The target is a DUF4142 domain-containing protein from Bacteroidales, and the sequence used here may be just one domain of it. The site is a largely helical surface of small and nonpolar side chains, with a few charged residues and a short loop at one end.

Target sequence: MKKFLFLTVALFTMSVSFSFAQTKAEIQASVDRNAKLQKLCAKQPKETGVSDVDAYVSGVYKAAIASLKSSELLHNLYYRQIGETKDGVTDANSNQPTVEELVALGETLTEEAASIAKAGKGAEAAIKSSKENKNPLKAVKIATAIGFTTDVYPILVEESSARISIIKKMIETAKSAKM

Starting binder, a 74-residue minibinder: MSEEEEIEEYLEEGEEAVEDLERKVKRILRKVNAGSILSKVLRLLLKLVIILLEKVRSQLRIIRRAIRRRRRRR

Modelled complex:
């Protein structure tokens, strides 16, 4: 009886430790994606003069900027939850995020996923207007501007999916600690 | 630099940019799973870009043919 209970507690403790390490790795991957995204956004292409193309590129850029801000908040809330600085030093004065704070961020991240989808759908009008372009000297400029979105949009998609998974785990952790 | 040399440089840079973008798009398309709304939007976006690149190549060929005709008439 006692050996079975001790083994059950030991297996539970190991499972919790693996889950915590997994979430920390997910946060680091998010930090790395955001560093790439920030570099790309520093090289924003110039306007092409084709209004549907410029609106599409601007929409993807704005979605990227919003995503960077929301992910920075996610990272800050994660470190508050585990009581550490970004350097892994214990922070005894850290205030754990409330369940309400985490749920509010989760709602923001869900709304941003919809905005990212809307920004990506702007590609249809942009490509249609690009095909109607009769100035072949603009062709490369248009392709370069759309190329910016092919570099940025896959990162937005991956980050959006990862953040929703991360925030769900953080909410569950906060609810468990409340008990 | 002459006008013809500037146009030739534009064509070379444009053709390389088109090839690079096409390789990137095809690589990303191979990796995209079909599980989410965002992944479906990304796949649609990338397929549309391939169609655009065919148009851009056609436009670059038009310019190159015009330059080759000017050289032959000399």
């Amino acid at each position: 009886m006692k050996k079975f209970l001790f083994l059950t507690v030991a297996l539970f403790t190991m499972s919790v430790s693996f889950s915590f390490a997994q979430t920390k790795a997910e946060i680091q991957a998010s930090v790395d994606r955001n560093a790439k995204l920030q570099k790309l956004c520093a090289k924003q292409p110039k306007e092409t003069g084709v209004s549907d193309v410029d609106a599409y590129v601007s929409g993807v850029y704005k979605a990227a900027i919003a995503s960077l801000k929301s992910s920075e908040l996610l990272h800050n809330l994660y470190y508050r939850q585990i009581g550490e600085t970004k350097d892994g030093v214990t922070d005894a004065n850290s205030n754990q995020p409330t369940v309400e704070e985490l749920v509010a961020l989760g709602e923001t991240l869900t709304e941003e996923a919809a905005s990212i989808a809307k920004a990506g759908k702007g590609a249809e009008a942009a490509i249609k207007s690009s095909k109607e372009n009769k100035n072949p000297l603009k062709a490369v400029k248009i392709a370069t501007a759309i190329g910016f979105t092919t570099d940025v949009y896959p990162i937005l998609v991956e980050e959006s999916s990862a953040r929703i998974s991360i925030i769900k785990k953080m909410i569950e952790t906060a609810k468990s600690a409340k008990m | 630099m002459s006008e013809e040399e500037e146009i030739e440089e534009y064509l070379e840079e444009g053709e390389e940019a088109v090839e690079d973008l096409e390789r990137k798009v095809k690589r990303i398309l191979r990796k995209v799973n079909a599980g989410s709304i965002l992944s479906k939007v990304l796949r649609l976006l990338l397929k549309l870009v391939i169609i655009l690149l065919e148009k851009v190549r056609s436009q670059l060929r038009i310019i190159r043919r015009a330059i080759r005709r000017r050289r032959r008439r000399r």

All structures and binding changes here are computed, and none has been confirmed by measurement.

The binder starts with two helices against the target. On the first, Leu21 touches the target's Gly147 and Thr150, and Lys24 forms a salt bridge with its Asp151. The second lays down a long stripe of mostly hydrophobic residues, from Leu38 to Ile63. Each variant is compared with the parent sequence, meaning the best design so far. Changes are always in the binder.

The first variant combines Ile28His, Leu48Met and Leu52Ile, and predicted affinity falls steeply. In the parent, Ile28 rests on the target's Pro154, Leu48 on its Ala123, Glu124 and Ile127, and Leu52 on its Ile127, Ser130 and Ile146. The variant has no reliable modelled placement, so we cannot tell which contact gives way.

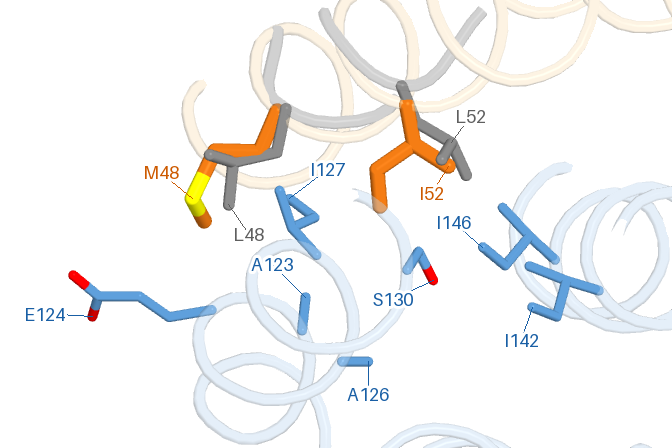
Leu52Ile and Leu48Met near the target's Glu124, Ile127 and Ile146, with old side chains gray, new ones orange and target residues blue. Only one of the repeated predictions is pictured each time, with dashes for its possible hydrogen bonds; the text goes by what most predictions agree on, which may be fewer bonds.

Introducing Leu21Asn with Leu48Met and Leu52Ile greatly decreases predicted affinity. Asparagine puts a polar amide where leucine covered the target's Gly147 and Thr150, which could be costly. But again no dependable complex emerges, and the three changes cannot be separated.

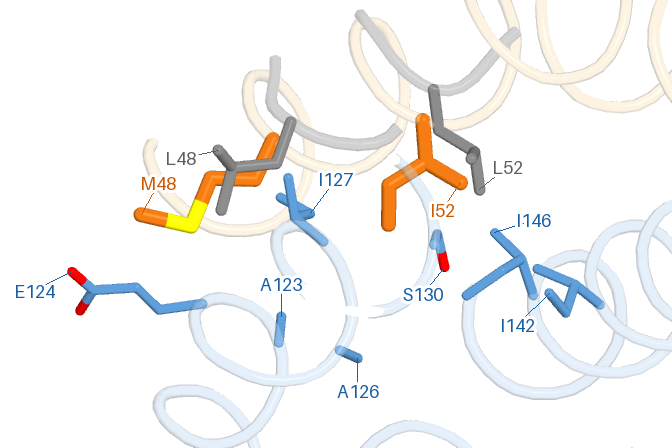
Leu52Ile and Leu48Met beside the target's Ala123, Ile127 and Ser130.

After Lys55Asn and Ile63Ser, the binder is expected to hold on more loosely than the parent. Lys55 lay against the target's Lys131, which the shorter asparagine only grazes. Ser63 still meets the target's Pro136, though with less nonpolar surface to offer than isoleucine. Elsewhere, the binder's Tyr10 loses a hydrogen bond to the backbone of the target's Leu137.

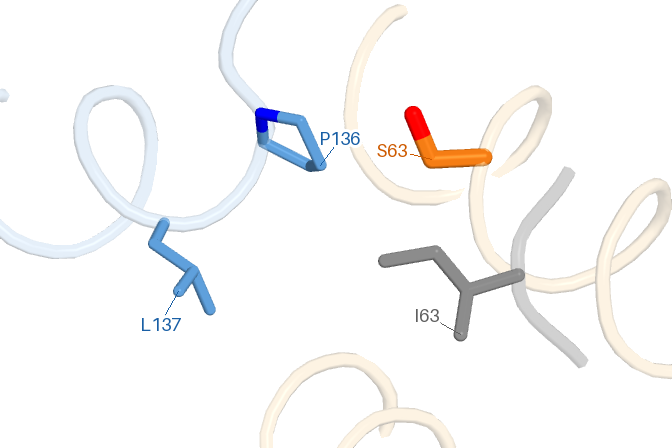
Ile63Ser next to the target's Pro136 and Leu137.

With Leu42Phe, Leu60Tyr and Ile63Phe, computed binding strength shrinks dramatically. Leu42 sat against the target's Tyr153 and Pro154, Leu60 brushed its Val140, and Ile63 met its Pro136. Three rigid aromatic rings may be too much bulk here, though there is no trustworthy structure to check.

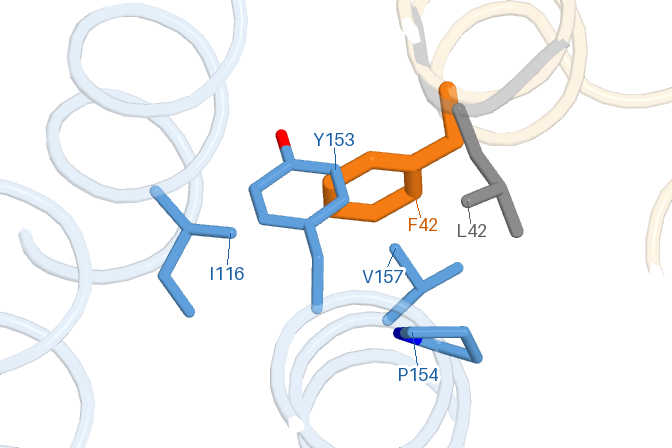
Leu42Phe, overlaid on the parent's pose, near the target's Tyr153 and Pro154.

The predicted outcome for Leu44Lys, Leu46Ile and Val49Ala is a heavy loss. Lysine could in principle pair with the target's Glu124, which Leu44 touched. Meanwhile, Leu46Ile reshapes a contact with the target's Thr150, and Val49Ala trims a side chain that covered its Ile146 and Thr150. The variant's placement is too uncertain to show how these effects balance.

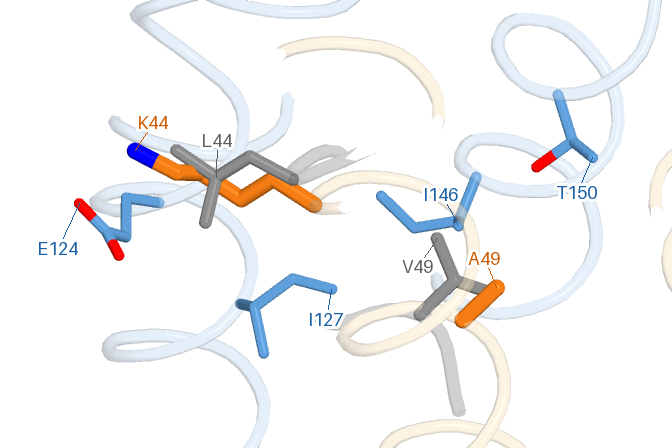
Val49Ala and Leu44Lys with the target's Glu124, Ile146 and Thr150.

The form carrying just Leu21Asn and Leu52Ile is predicted to perform far worse than the parent. Asn21 trades leucine's packing for a hydrogen bond to the backbone of the target's Ala143, while Ile52 keeps the target's Ile127 and Ile146 and exchanges Ser130 for Ala126. The binder's Leu46 and Val49 also come away from the target's Thr150. One hydrogen bond may be poor payment for so much lost packing.

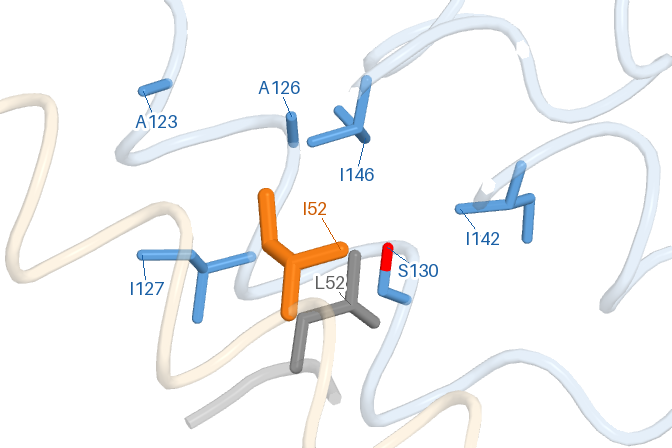
Leu52Ile among the target's Ala126, Ile127 and Ile146.

Pairing Leu21Asn with Leu38Phe brings a sharp decline in modelled affinity. Leu38 fitted against the target's Ile116, Ala117 and Val157, where a phenyl ring might be cramped. No convincing pose is found, and the polar residue at 21 could equally be responsible.

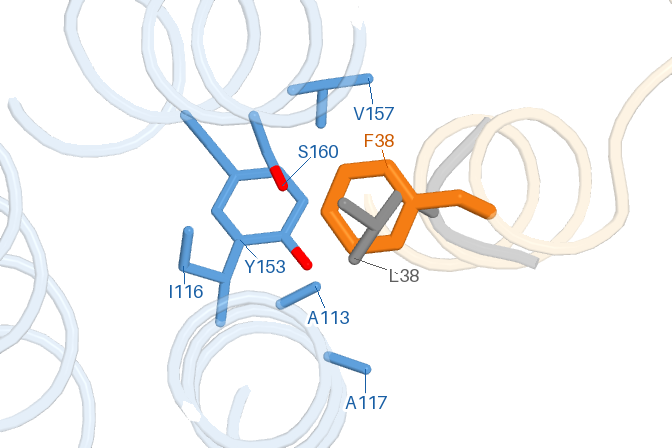
Leu38Phe, overlaid on the parent's pose, near the target's Ile116, Ala117 and Val157.

Introducing Leu38Ile and Leu52Thr increases predicted affinity. Residue 38 moves from the target's Ile116, Ala117 and Val157 to its Pro154 and Glu158. Thr52 keeps the target's Ile146 and now meets Ile142 and Ala143 in place of Ile127 and Ser130. The binder's Leu21 also shifts onto the target's Ala143. Both new side chains branch close to the backbone and may let the helix seat differently, though neither can be credited alone. This becomes the parent sequence.

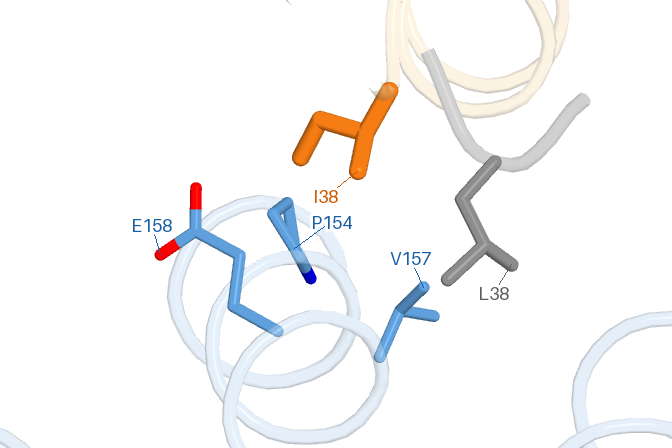
Leu38Ile, with the old binder overlaid on the new pose, beside the target's Pro154, Val157 and Glu158.

After Ile51Asn and Ile63Met, the computed grip is much looser than the new parent's. Ile51 lay along the target's Lys131, whose hydrocarbon stem can suit a nonpolar neighbor, and Ile63 touched its Pro136. One replacement is polar and the other more flexible, but their contacts cannot be placed with confidence.

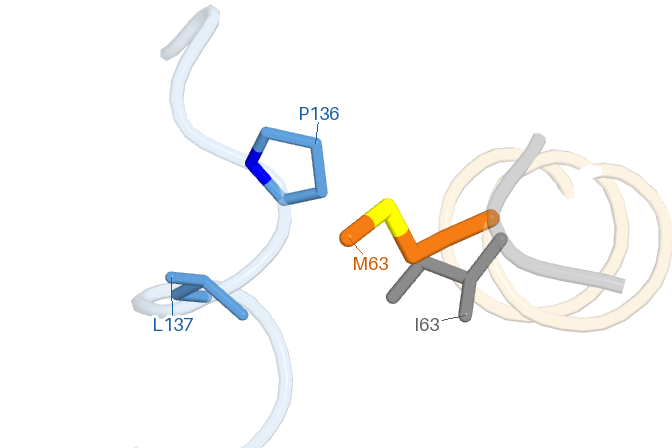
Ile63Met, overlaid on the parent's pose, near the target's Pro136 and Leu137.

For Ile51Ala with Thr52Ile, predicted binding strength drops a long way. Alanine removes most of the side chain that reached the target's Lys131, while isoleucine adds bulk beside its Ile142, Ala143 and Ile146. Lacking a credible complex, we cannot assign the cost to either.

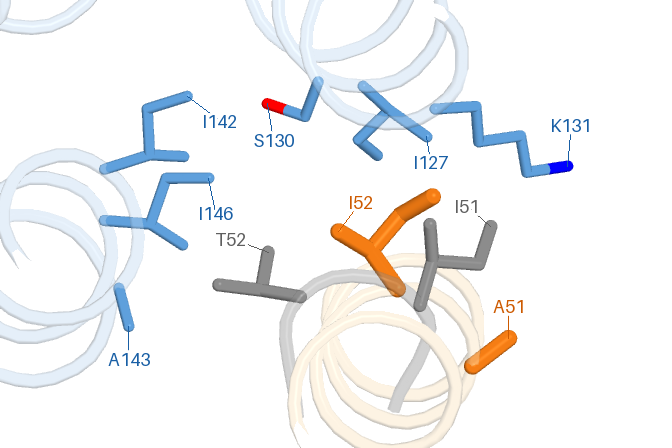
Thr52Ile and Ile51Ala near the target's Lys131, Ile142 and Ile146.

Combining Leu21Asn, Ile28His and Leu48Met gives a large computed loss. In this parent, Leu21 touches the target's Ala143, Ile28 its Thr150, and Leu48 its Tyr56, Ile127 and Ile146. Three packing contacts are altered at once, and the modelled binder finds no secure position.

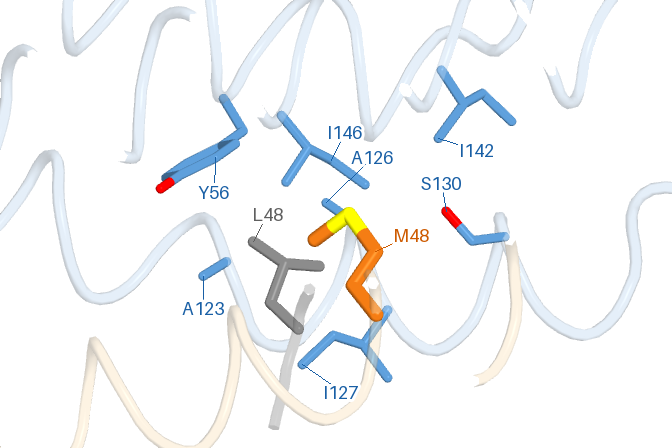
Leu48Met among the target's Tyr56, Ile127 and Ile146.

The Ile51Leu and Thr52Val form is expected to fare much worse than the parent. These are mild changes: leucine rearranges the carbons facing the target's Lys131, and valine swaps a hydroxyl for a methyl near its Ile142 and Ile146. Yet no reliable pose results, and the contacts do not explain so large an effect.

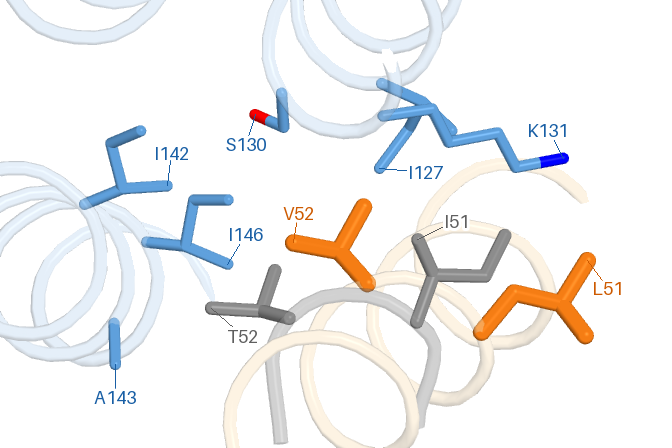
Thr52Val and Ile51Leu beside the target's Lys131, Ile142 and Ile146.

With Glu8Asp, Ala17Leu and Gln59His, modelled affinity declines severely. Glu8 had no lasting contact, Ala17 skimmed the target's Val140, Ala143 and Thr144, and Gln59 rested on its Pro136 and Ala139. Leucine or a histidine ring might crowd these spots, but the new arrangement is too uncertain to say.

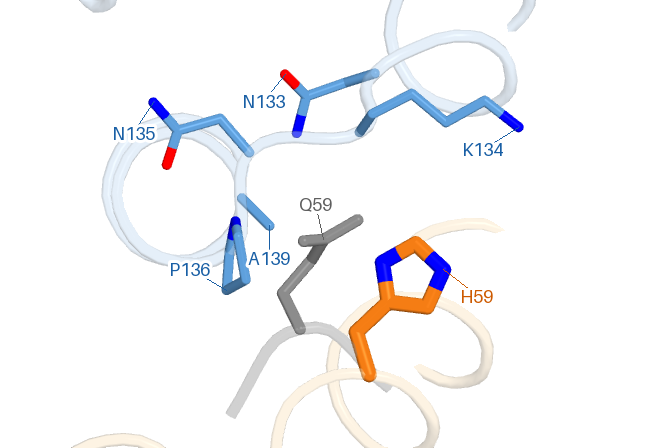
Gln59His near the target's Pro136 and Ala139.

Introducing Ile28His, Thr52Ile and Lys55Asn greatly increases predicted affinity, and the binder shifts on the target. His28 keeps the contact with the target's Thr150 and adds a hydrogen bond to its Asp151, which isoleucine's side chain cannot make. Ile52 narrows its contacts to the target's Ile142. Asn55 gives up lysine's hydrogen bonds to the backbone of the target's Lys131 and Asn133 and settles against Lys134. The binder's Leu11 now reaches the target's Pro136 and Leu137, and its Ala17 reaches Val140.

All three new residues have appeared in losing variants, so the benefit probably depends on their combination and the shifted pose. This is now the parent sequence.

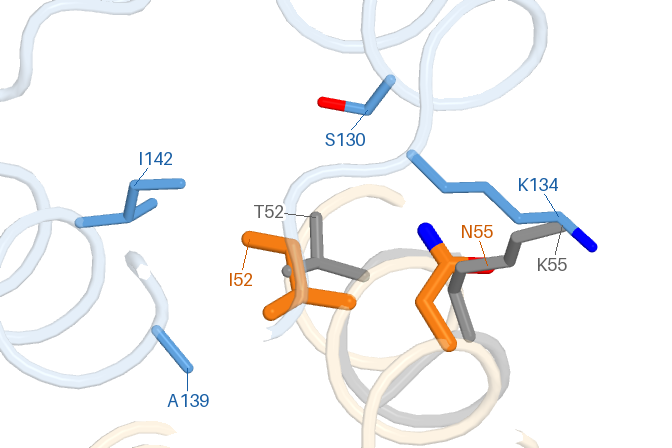
Lys55Asn and Thr52Ile, with the old binder overlaid on the new pose, near the target's Lys134 and Ile142.

After Glu4Asp and Ala17Ile, the binder is predicted to hold on far more loosely. Residue 4 makes no consistent contact in either form. Ala17 sat against the target's Val140, yet the larger isoleucine scarcely reaches it. The binder also loses His28's hydrogen bond to the target's Asp151 and Leu11's contact with its Leu137. A plausible reading is that extra bulk at 17 disturbs how the first helix lies.

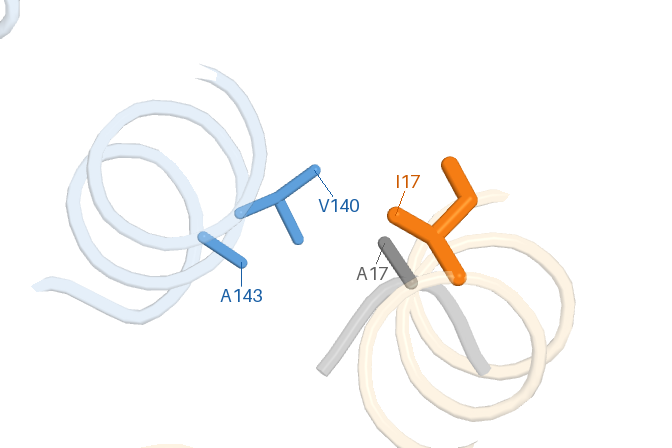
Ala17Ile facing the target's Val140 and Ala143.

For Leu21Asn, Ile38Phe and Ile51Thr, expected binding strength shrinks sharply. Leu21 covered the target's Ala143 and Ile146, Ile38 its Pro154 and Val157, and Ile51 its Ser130 and Lys131. Two of these contacts turn polar and the third grows bulkier, and no dependable structure remains to distinguish their effects.

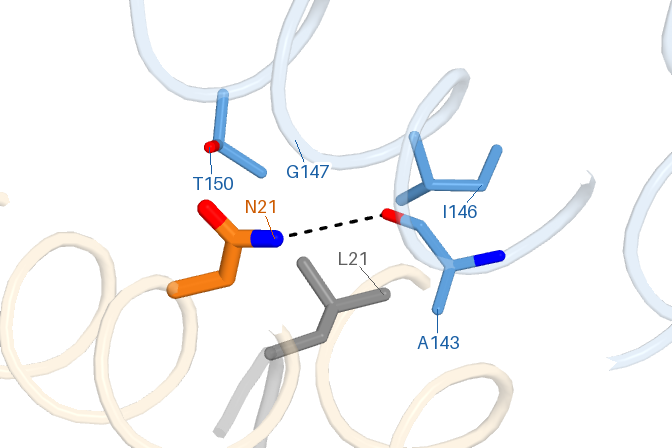
Leu21Asn near the target's Ala143 and Ile146.

The predicted result of Val25Ala with Ile38Phe is a major loss. Val25 only brushed the target's Thr150, whereas Ile38 was seated on its Pro154 and Val157. That makes phenylalanine the likelier culprit, in line with the other variants carrying it, although it is never tested alone and this complex is also poorly defined.

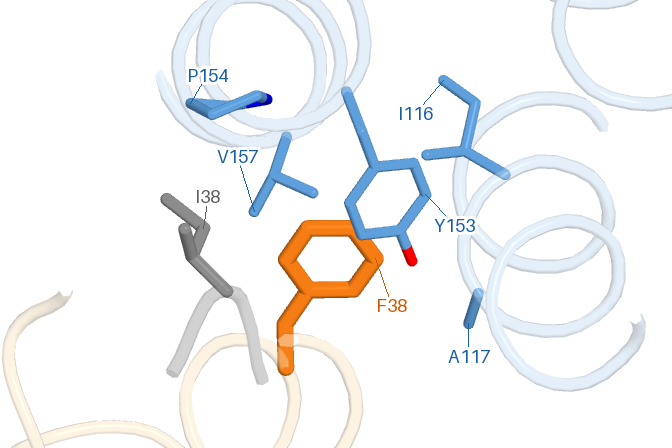
Ile38Phe, overlaid on the parent's pose, near the target's Pro154 and Val157.

The best design overall therefore differs from the start by Ile28His, Leu38Ile, Leu52Ile and Lys55Asn. It is predicted to bind far better, with a confidently modelled interface.

Final binder: MSEEEEIEEYLEEGEEAVEDLERKVKRHLRKVNAGSIISKVLRLLLKLVIIILENVRSQLRIIRRAIRRRRRRR

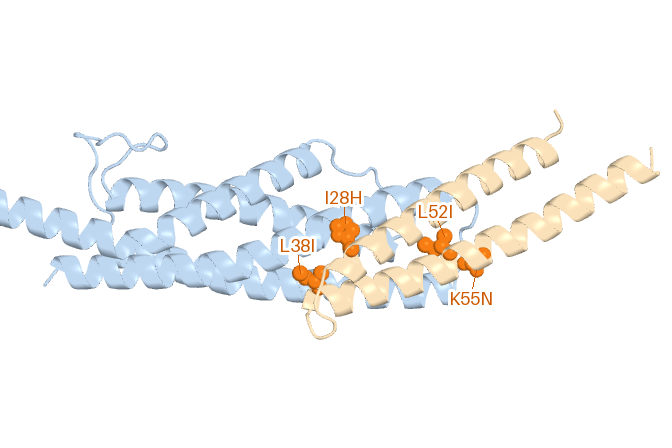
The final complex, with the target pale blue, the binder pale orange and side chains that differ from the start as orange spheres.

The predictions favor a continuous stripe of medium-sized aliphatic side chains on the binder's second helix. Ile37 and Ile38 cover the target's Val157, Val41 meets its Tyr153, and Leu44, Leu45 and Leu48 spread across its Tyr56, Ile127 and Ile146. Ile51 and Ile52 carry the stripe on to the target's Lys131 and Ile142, and Asn55, Val56 and Gln59 meet its loop at Lys134 and Pro136.

On the first helix, they favor Leu11 against that loop, a small Ala17 opposite the target's Val140, and a nonpolar Leu21 over its Ala143 and Ile146. Polar side chains suit the target's Asp151, which takes a salt bridge from Lys24 and a hydrogen bond from His28.

They lean against asparagine at 21, phenylalanine at 38, methionine at 48, larger residues at 17, and replacing Ile51 or Ile63. These changes always came with others, so each warning is tentative. His28, Ile52 and Asn55 are favored as a set, alongside Ile38, and are best kept together.